Side-chain replacements in a minibinder against an AraC-like DNA-binding protein

The target was an AraC-like DNA-binding protein from Hyphomicrobiales.

Target sequence: MIVSNANLLSLFLAGLTATVAARARAMPVPPEEGDRDDSTSERDRDVLERVDRLLADQKLFRDENLTLARLARRAGVPARQISGAINRLTGRNVSQYINDFRIAEACRLLRDTDMPVTSAMLESGFQTKSNFNREFRRVTAMSPATWRAENRPPPS

Starting minibinder: PPRTAEELLAAIDAALKAEGFSPERRKKIVKNARRRVKSGEEGSRTNIILTLRPYDPGLAERLRRALS

Predicted structure:
């Protein structure tokens, strides 16, 4: 009996969702130190969600001159809370976190258009090829040219 | 949410397979995702979603919702 790929994913995701819901309902009252840690973790998640929204929805990552200070002003959150949330939740510094969004956009451009790699680099917010190539390999484990070759839709 | 990094990586591999990724591409993506795994579950989930966005942003969003 062969189950379709979509059915397997749906069953797997439904199981994960049900497990999370059951845990939330059964959660005991946390200890005092856990209470403070829970508030910090929730704050970090809220901060990161706000930062993600700014980076992705407004494409703020495309500004090659974006700074932590500008990001903090736009998010309405102190800069230390942003850098702290990113570091605690991802292990990244702010520059790497922004570059993760830039590389995802460059990948989209390389897949969806015929623009030169250098154009995709500039459109995504990078200024230099050395920084772009290093970050591209860090995120995707391959060069931009290889990534394009492996991810282009077939010609119609 | 998945309790271990290996459970999370297995879920990613299964989801990529369901989306039609070849075994060779899945191996590379999972290897890259494993390099980004951290000890904390939340950090690992965030890093993996960021890793998936270049390949399939719809899948990444579905997994974000399922793992939150």
């Amino acid at each position: 009996m062969i189950v379709s790929n979509a059915n397997l994913l749906s069953l797997f995701l439904a199981g994960l969702t049900a497990t999370v819901a059951a845990r939330a309902r059964a959660m005991p009252v946390p200890p005092e130190e856990g209470d403070r840690d829970d508030s910090t973790s929730e704050r970090d998640r809220d901060v990161l969600e706000r930062v993600d929204r700014l980076l992705a929805d407004q494409k703020l990552f495309r500004d090659e001159n974006l700074t932590l200070a500008r990001l903090a002003r736009r998010a309405g959150v102190p800069a230390r809370q942003i850098s702290g949330a990113i570091n605690r939740l991802t292990g990244r510094n702010v520059s790497q976190y922004i570059n993760d969004f830039r590389i995802a956009e460059a990948c989209r451009l390389l897949r969806d258009t015929d623009m030169p790699v250098t154009s995709a680099m500039l459109e995504s917010g990078f200024q230099t090829k050395s920084n772009f190539n290093r970050e591209f390999r860090r995120v995707t484990a391959m060069s931009p040219a290889t990534w394009r070759a492996e991810n282009r839709p077939p010609p119609s | 949410p998945p309790r271990t990094a290996e459970e999370l990586l297995a879920a990613i591999d299964a989801a990529l397979k369901a989306e039609g990724f070849s075994p060779e591409r899945r191996k590379k993506i999972v290897k890259n995702a494993r390099r980004r795994v951290k000890s904390g579950e939340e950090g690992s989930r965030t890093n993996i979603i960021l890793t998936l966005r270049p390949y399939d942003p719809g899948l990444a969003e579905r997994l974000r919702r399922a793992l939150s």

All structures and effects on binding described here were computed, and none was measured.

The first mutant carried Arg25Lys, Tyr55Gln and Arg62Phe. In the starting binder, which served as the reference, Arg25 hydrogen-bonded to target Asn151, Tyr55 lay against target Trp147, and Arg62 had no stable partner. The mutant was predicted to underperform the reference by a wide margin. No reliable complex emerged. Losing the aromatic ring beside Trp147 was a plausible cause, though the other replacements may have contributed.

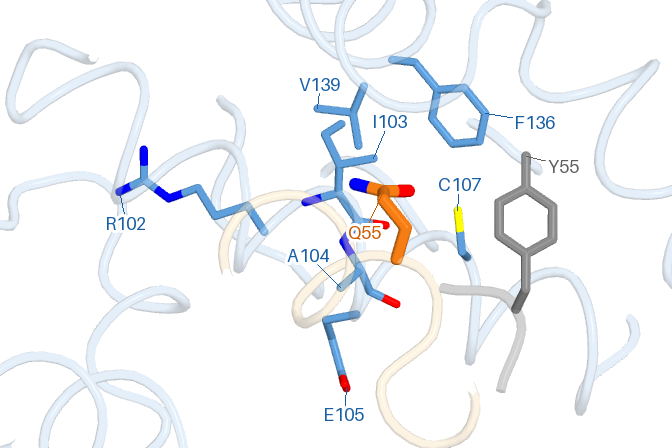
Tyr55Gln overlaid on the reference pose near target Ile103, Ala104, Cys107 and Val139, with the old side chain gray, the new one orange and target residues blue. Each close-up shows one of several predicted models, with close polar atoms joined by dashes; only those that persist from model to model count as bonds in the text.

The next mutant combined Glu19Ile, Arg53Phe and Arg62Glu. Of the old residues, only Arg53 had a steady contact, resting on target Phe101. The set was predicted to be highly detrimental to binding. The binder could not be placed with confidence. A rigid ring may fit poorly where a flexible arginine lay, but that replacement was not tested alone.

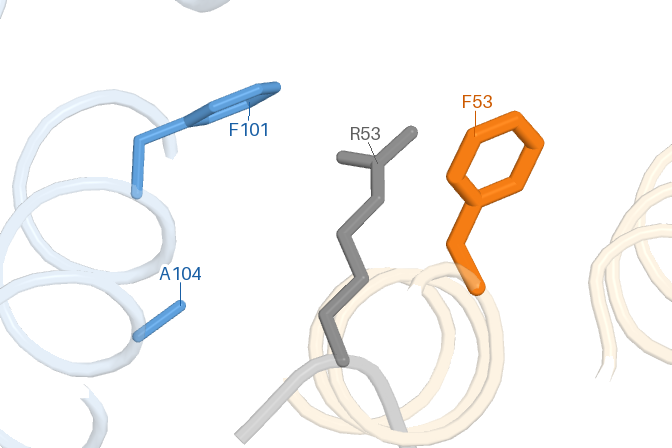
Arg53Phe overlaid on the reference pose beside target Phe101 and Ala104.

Arg25Gln, Pro54Trp and Ala66Ile were made together. Binder Arg25 reached target Asn151, Pro54 nestled against target Ala104, Cys107 and Trp147, and Ala66 made no regular contact. Predicted binding was much weaker afterwards. The pose was unresolved, perhaps because tryptophan was too large for the space that proline had filled.

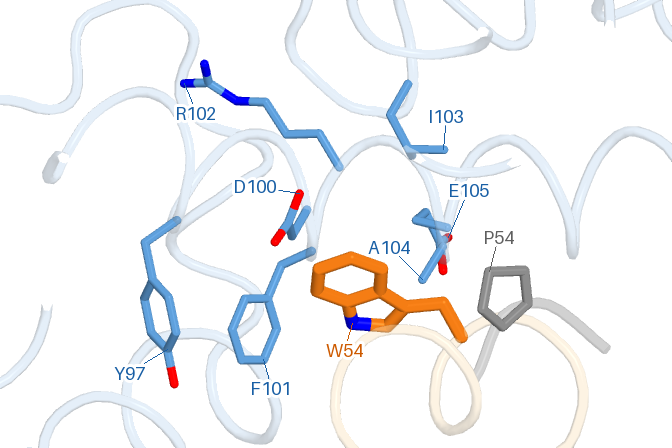
Pro54Trp overlaid on the reference pose near target Tyr97, Asp100, Phe101, Ile103 and Ala104.

Lys28Trp, Arg53Leu and Tyr55Ser followed. Binder Lys28 had formed a salt bridge with target Glu150, while Arg53 and Tyr55 lay on target Phe101 and Trp147, respectively. Against the reference, this mutant ranked far lower for predicted binding. It gave no dependable pose. A charge pair and an aromatic contact had been removed at once, and either loss could have mattered.

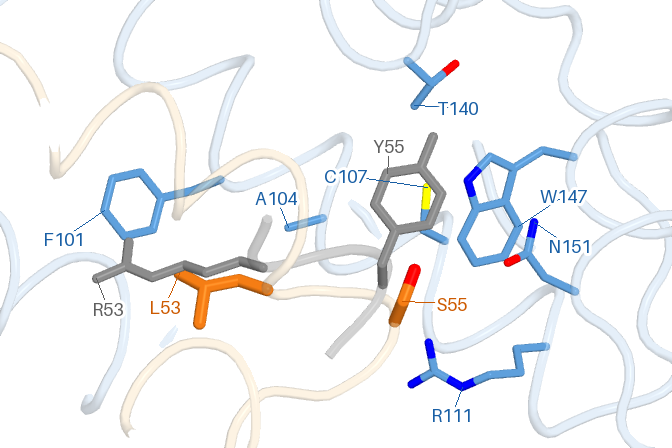
Tyr55Ser and Arg53Leu overlaid on the reference pose near target Phe101, Ala104, Cys107 and Trp147.

Ala11Lys changed a residue in the binder's first helix that had no lasting contact with the target. The mutant was predicted to roughly match the reference and was not kept. Lysine found no partner either, which probably explained the similar result. The pose shifted, and binder Arg36 lost its hydrogen bond to the backbone of target Arg138 without evident cost.

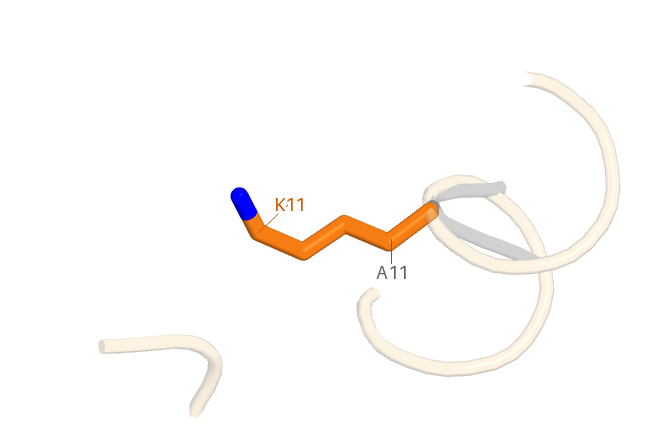
Ala11Lys with the old binder overlaid on the new pose and no target residue close enough to draw.

Arg3Pro and Ala66Glu altered opposite ends of the binder, where neither old residue engaged the target consistently. The pair was predicted to be detrimental to binding. The complex became uncertain, and the earlier contacts did not explain why.

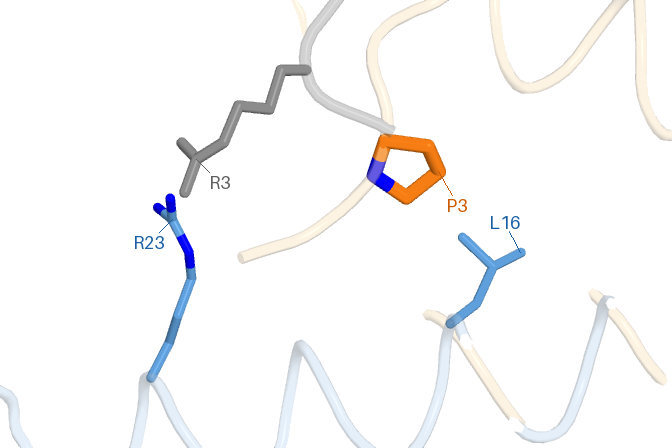
Arg3Pro overlaid on the reference pose near target Leu16 and Arg23.

Lys38Arg fell in a binder loop, where lysine grazed the target stretch from Arg88 to Gly91. Predicted binding stayed about the same, and the reference was retained. The pose moved and the arginine made no persistent contact. The charge was conserved, and the original touch had probably been worth little.

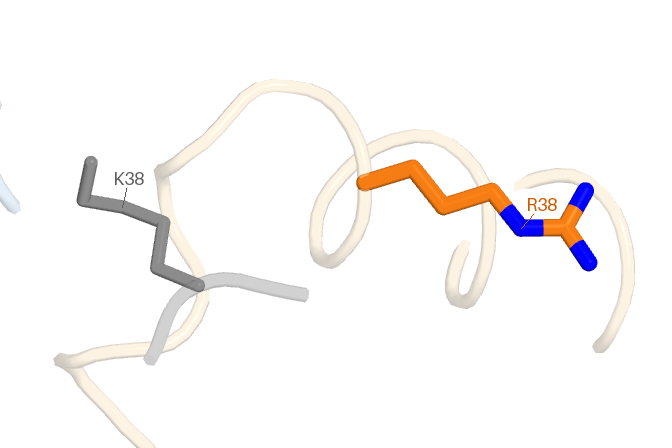
Lys38Arg with the old binder overlaid on the new pose and no target residue within drawing range.

Ala15Tyr was paired with Arg35Glu. Binder Ala15 had no steady partner, and Arg35 brushed target Arg138 and Ala141. Compared with the reference, the mutant ranked lower for predicted binding. Its placement was unreliable. An acid near Arg138 might have seemed complementary, but any benefit was absent or masked by the added tyrosine.

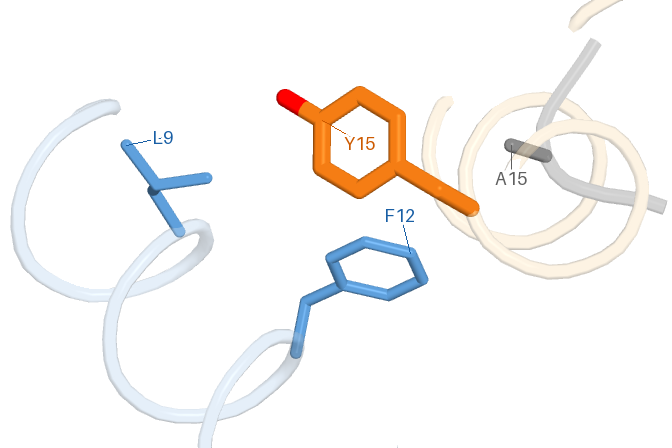
Ala15Tyr beside target Leu9 and Phe12.

Another mutant carried Asn32Gly, Glu42Gln and Asn47Gln. Binder Asn32 had hydrogen-bonded to the backbone of target Val139, Glu42 had packed and formed a salt bridge with target Arg45, and Asn47 had rested on target Thr90. The mutant was predicted to fall far short of the reference. No convincing pose was found. Glycine cannot supply a side-chain hydrogen bond and glutamine cannot form a salt bridge, so the losses may have added up.

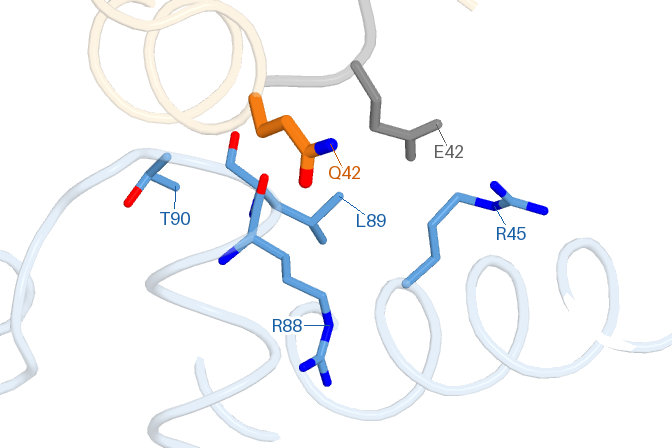
Glu42Gln overlaid on the reference pose near target Arg45, Arg88, Leu89 and Thr90.

Arg64Lys changed the residue in the binder's fourth helix that formed a salt bridge with target Asp52. The replacement was predicted to be beneficial, and this mutant became the reference. Lysine paired with both Glu49 and Asp52 of the target. As the pose shifted, binder Arg35 gained a hydrogen bond to the backbone of target Val139 and packing on Ala141, while binder Arg53 gained a hydrogen bond to target Tyr97. The shorter basic side chain may have allowed a better seating of the whole binder.

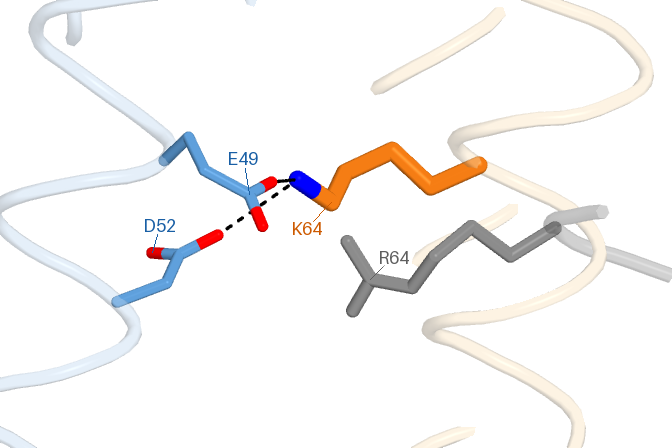
Arg64Lys beside target Glu49 and Asp52.

Arg25Tyr and Ser44Ile were introduced into that reference, where binder Arg25 only skimmed target Asn151 and Ser44 hydrogen-bonded to the backbone of target Leu89. Predicted binding was far weaker. The binder had no well-defined placement. Isoleucine lacks serine's hydroxyl, a possible cause, although every mutant that replaced Arg25 had also fared badly.

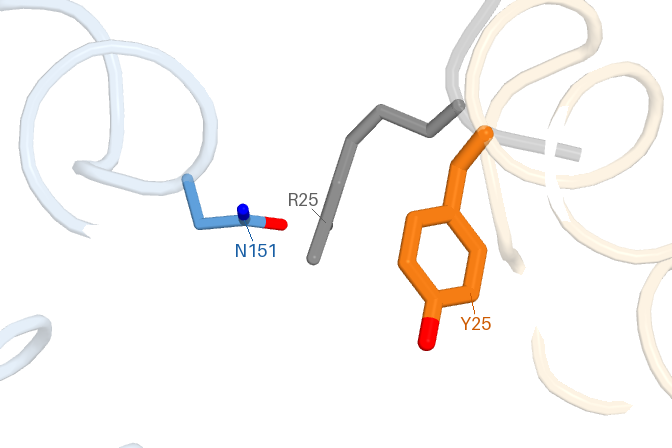
Arg25Tyr overlaid on the reference pose beside target Asn151.

Arg35Asp and Arg53Leu came next. Binder Arg35 had hydrogen-bonded to the backbone of target Arg138 and Val139 and lain on Ala141. Binder Arg53 had a salt bridge with target Asp52, a hydrogen bond to Tyr97 and packing on Phe101. Benchmarked against the reference, the mutant ranked far lower for predicted binding. Aspartate held no contact, and leucine only grazed target Asp100, Phe101 and Ala104. In the altered pose, binder Pro54 left target Trp147 and binder Lys64 left target Glu49. New contacts elsewhere, including packing on target Thr90, apparently could not make up for the arginines' reach and hydrogen-bond donors.

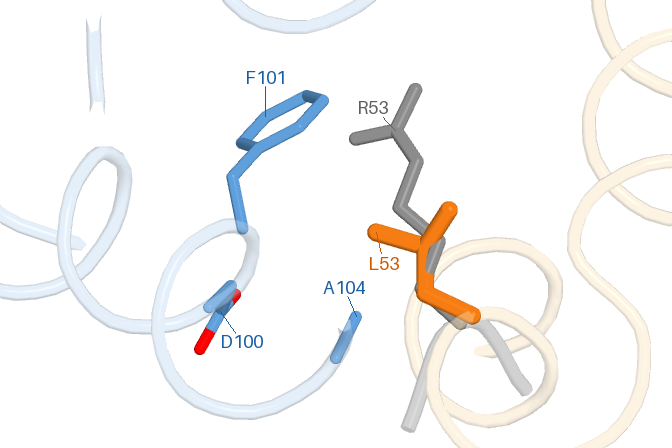
Arg53Leu with the old binder overlaid on the new pose, near target Asp100, Phe101 and Ala104.

Thr46Asn and Pro54Leu both lay in the binder's third helix. Thr46 had lightly touched target Leu48, Leu89 and Thr90. Pro54 had packed against target Cys107, Thr140 and Trp147, with a backbone hydrogen bond to Arg111. The mutant was predicted to outbind the reference by a wide margin and took its place. Asn46 hydrogen-bonded to the backbone of target Leu89. Leu54 kept the bond to Arg111 and settled against target Ile103, Ala104 and Val139. With the shift in pose, binder Arg36 gained a salt bridge with target Asp100 and packing on Val139, while binder Arg53 gave up its polar links to target Asp52 and Tyr97. Leucine plausibly filled the nonpolar patch better and asparagine added a polar anchor, but their shares could not be separated.

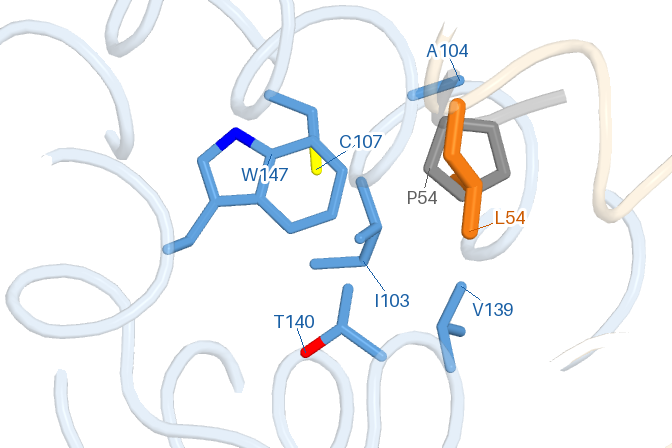
Pro54Leu among target Ile103, Ala104, Cys107, Val139, Thr140 and Trp147.

Arg36Gly removed the binder side chain that now paired with target Asp100 and lay on Val139, close to the like charges of target Arg92 and Arg138. It was predicted to be detrimental to binding. Glycine made no stable contact, and neighboring binder Arg35 lost its hydrogen bond to the Val139 backbone. The arginine's contacts seemed to outweigh any repulsion, though glycine may also have loosened the helix.

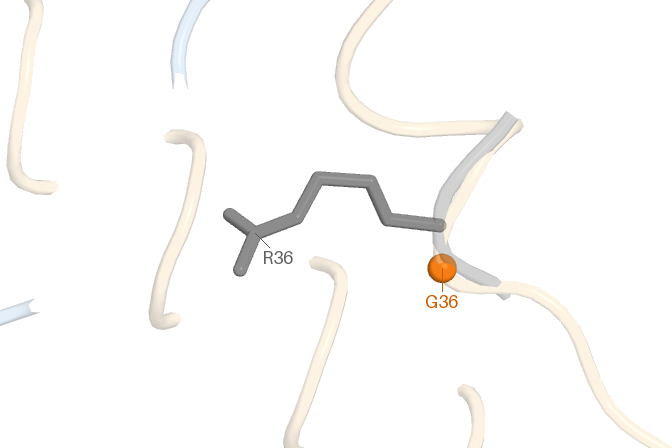
Arg36Gly with the old binder overlaid on the new pose and no target residue near enough to show.

Tyr55Leu was made alone, at the binder residue resting on target Trp147. Predicted binding was much weaker. No trustworthy complex formed. Together with the earlier glutamine and serine mutants, this suggested that the site needed tyrosine's broad ring or its hydroxyl, and that hydrophobicity alone was insufficient.

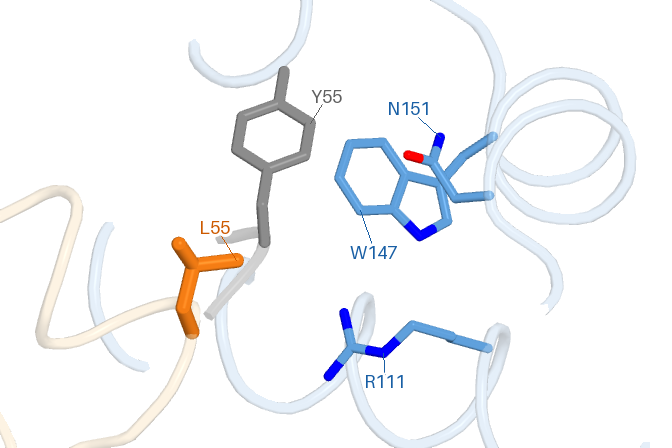
Tyr55Leu overlaid on the reference pose near target Arg111, Trp147 and Asn151.

Arg36Lys, Lys38Tyr and Leu54Phe were combined. Binder Arg36 had engaged target Asp100 and Val139, Lys38 had sat near the like charge of target Arg92, and Leu54 had packed on target Ile103, Ala104 and Val139. The mutant ranked far below the reference for predicted binding. Its pose was uncertain. As with tryptophan earlier, an aromatic ring at binder position 54 may have been too bulky, though neither was tested alone.

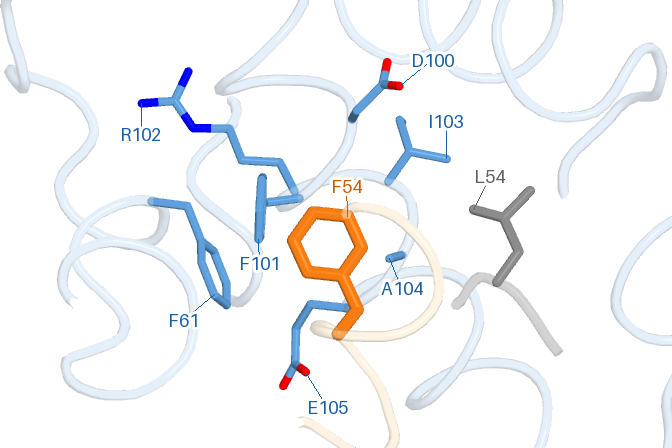
Leu54Phe overlaid on the reference pose near target Phe61, Asp100, Phe101, Ile103 and Ala104.

Ala11Ile, Glu41Pro and Gly43Lys were then made together. Binder Ala11 and Glu41 had no steady partners, and Gly43 just reached target Leu89. The mutant was predicted to outbind the reference and replaced it. Ile11 packed on target Leu16, Lys43 lay along the target from Arg88 to Gly91, and Pro41 made no lasting contact. Binder Leu50 also gained packing on target Phe101, although binder Arg45 came near the like charge of target Arg45. The larger side chains probably buried more surface, and proline may have steadied the start of the third helix, but no replacement could be credited alone.

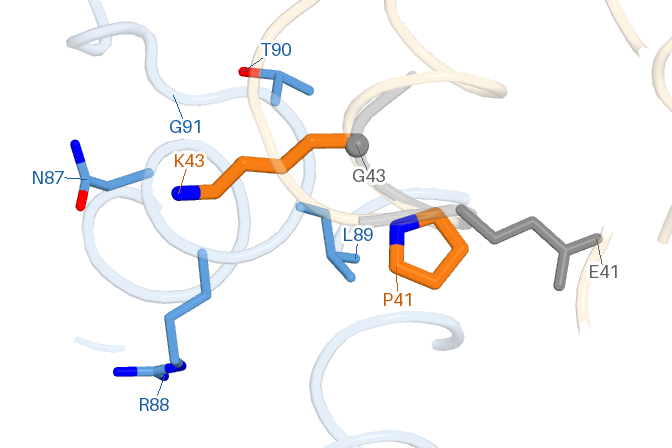
Gly43Lys and Glu41Pro with the old binder overlaid on the new pose, near target Asn87, Arg88, Leu89, Thr90 and Gly91.

That mutant was the best overall, carrying Ala11Ile, Glu41Pro, Gly43Lys, Thr46Asn, Pro54Leu and Arg64Lys. Its interface was modelled with confidence, and its predicted binding was far better than that of the starting design.

Final minibinder: PPRTAEELLAIIDAALKAEGFSPERRKKIVKNARRRVKSGPEKSRNNIILTLRLYDPGLAERLKRALS

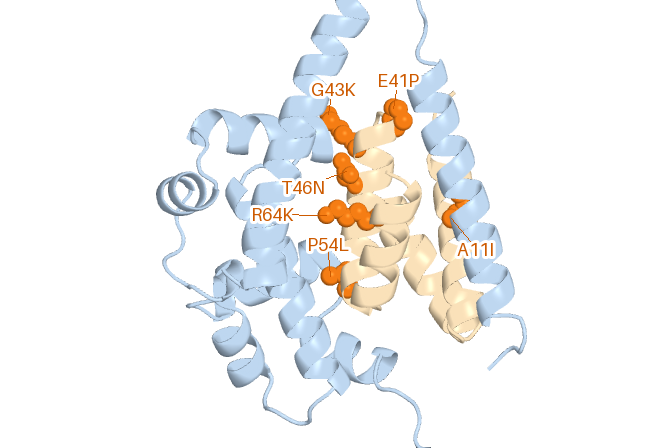
The whole final complex, with the target pale blue, the binder pale orange and the side chains that differ from the start as orange spheres.

The predictions favored a nonpolar center on the binder's third helix: Tyr55 against target Trp147, a medium-sized aliphatic Leu54 against target Ile103, Ala104 and Val139, and Leu50 and the long Arg53 over target Phe101. Tyr55 was the clearest single requirement.

Around that center, the favored designs offered hydrogen bonds to the target backbone, from binder Asn32 and Arg35 at target Arg138 and Val139, and from binder Asn46 and Asn47 at target Leu89 and Thr90. Binder Lys28, Arg36 and Lys64 met target Glu150, Asp100 and Asp52, respectively, and binder Glu42 met target Arg45. Binder Ile11 and Lys43 added packing at the edges.

The predictions argued against leucine at binder position 55 and glycine at 36. Less certainly, since these came only in combinations, they disfavored aromatic rings at 54, acids at 35, and replacing Arg25 or Arg53.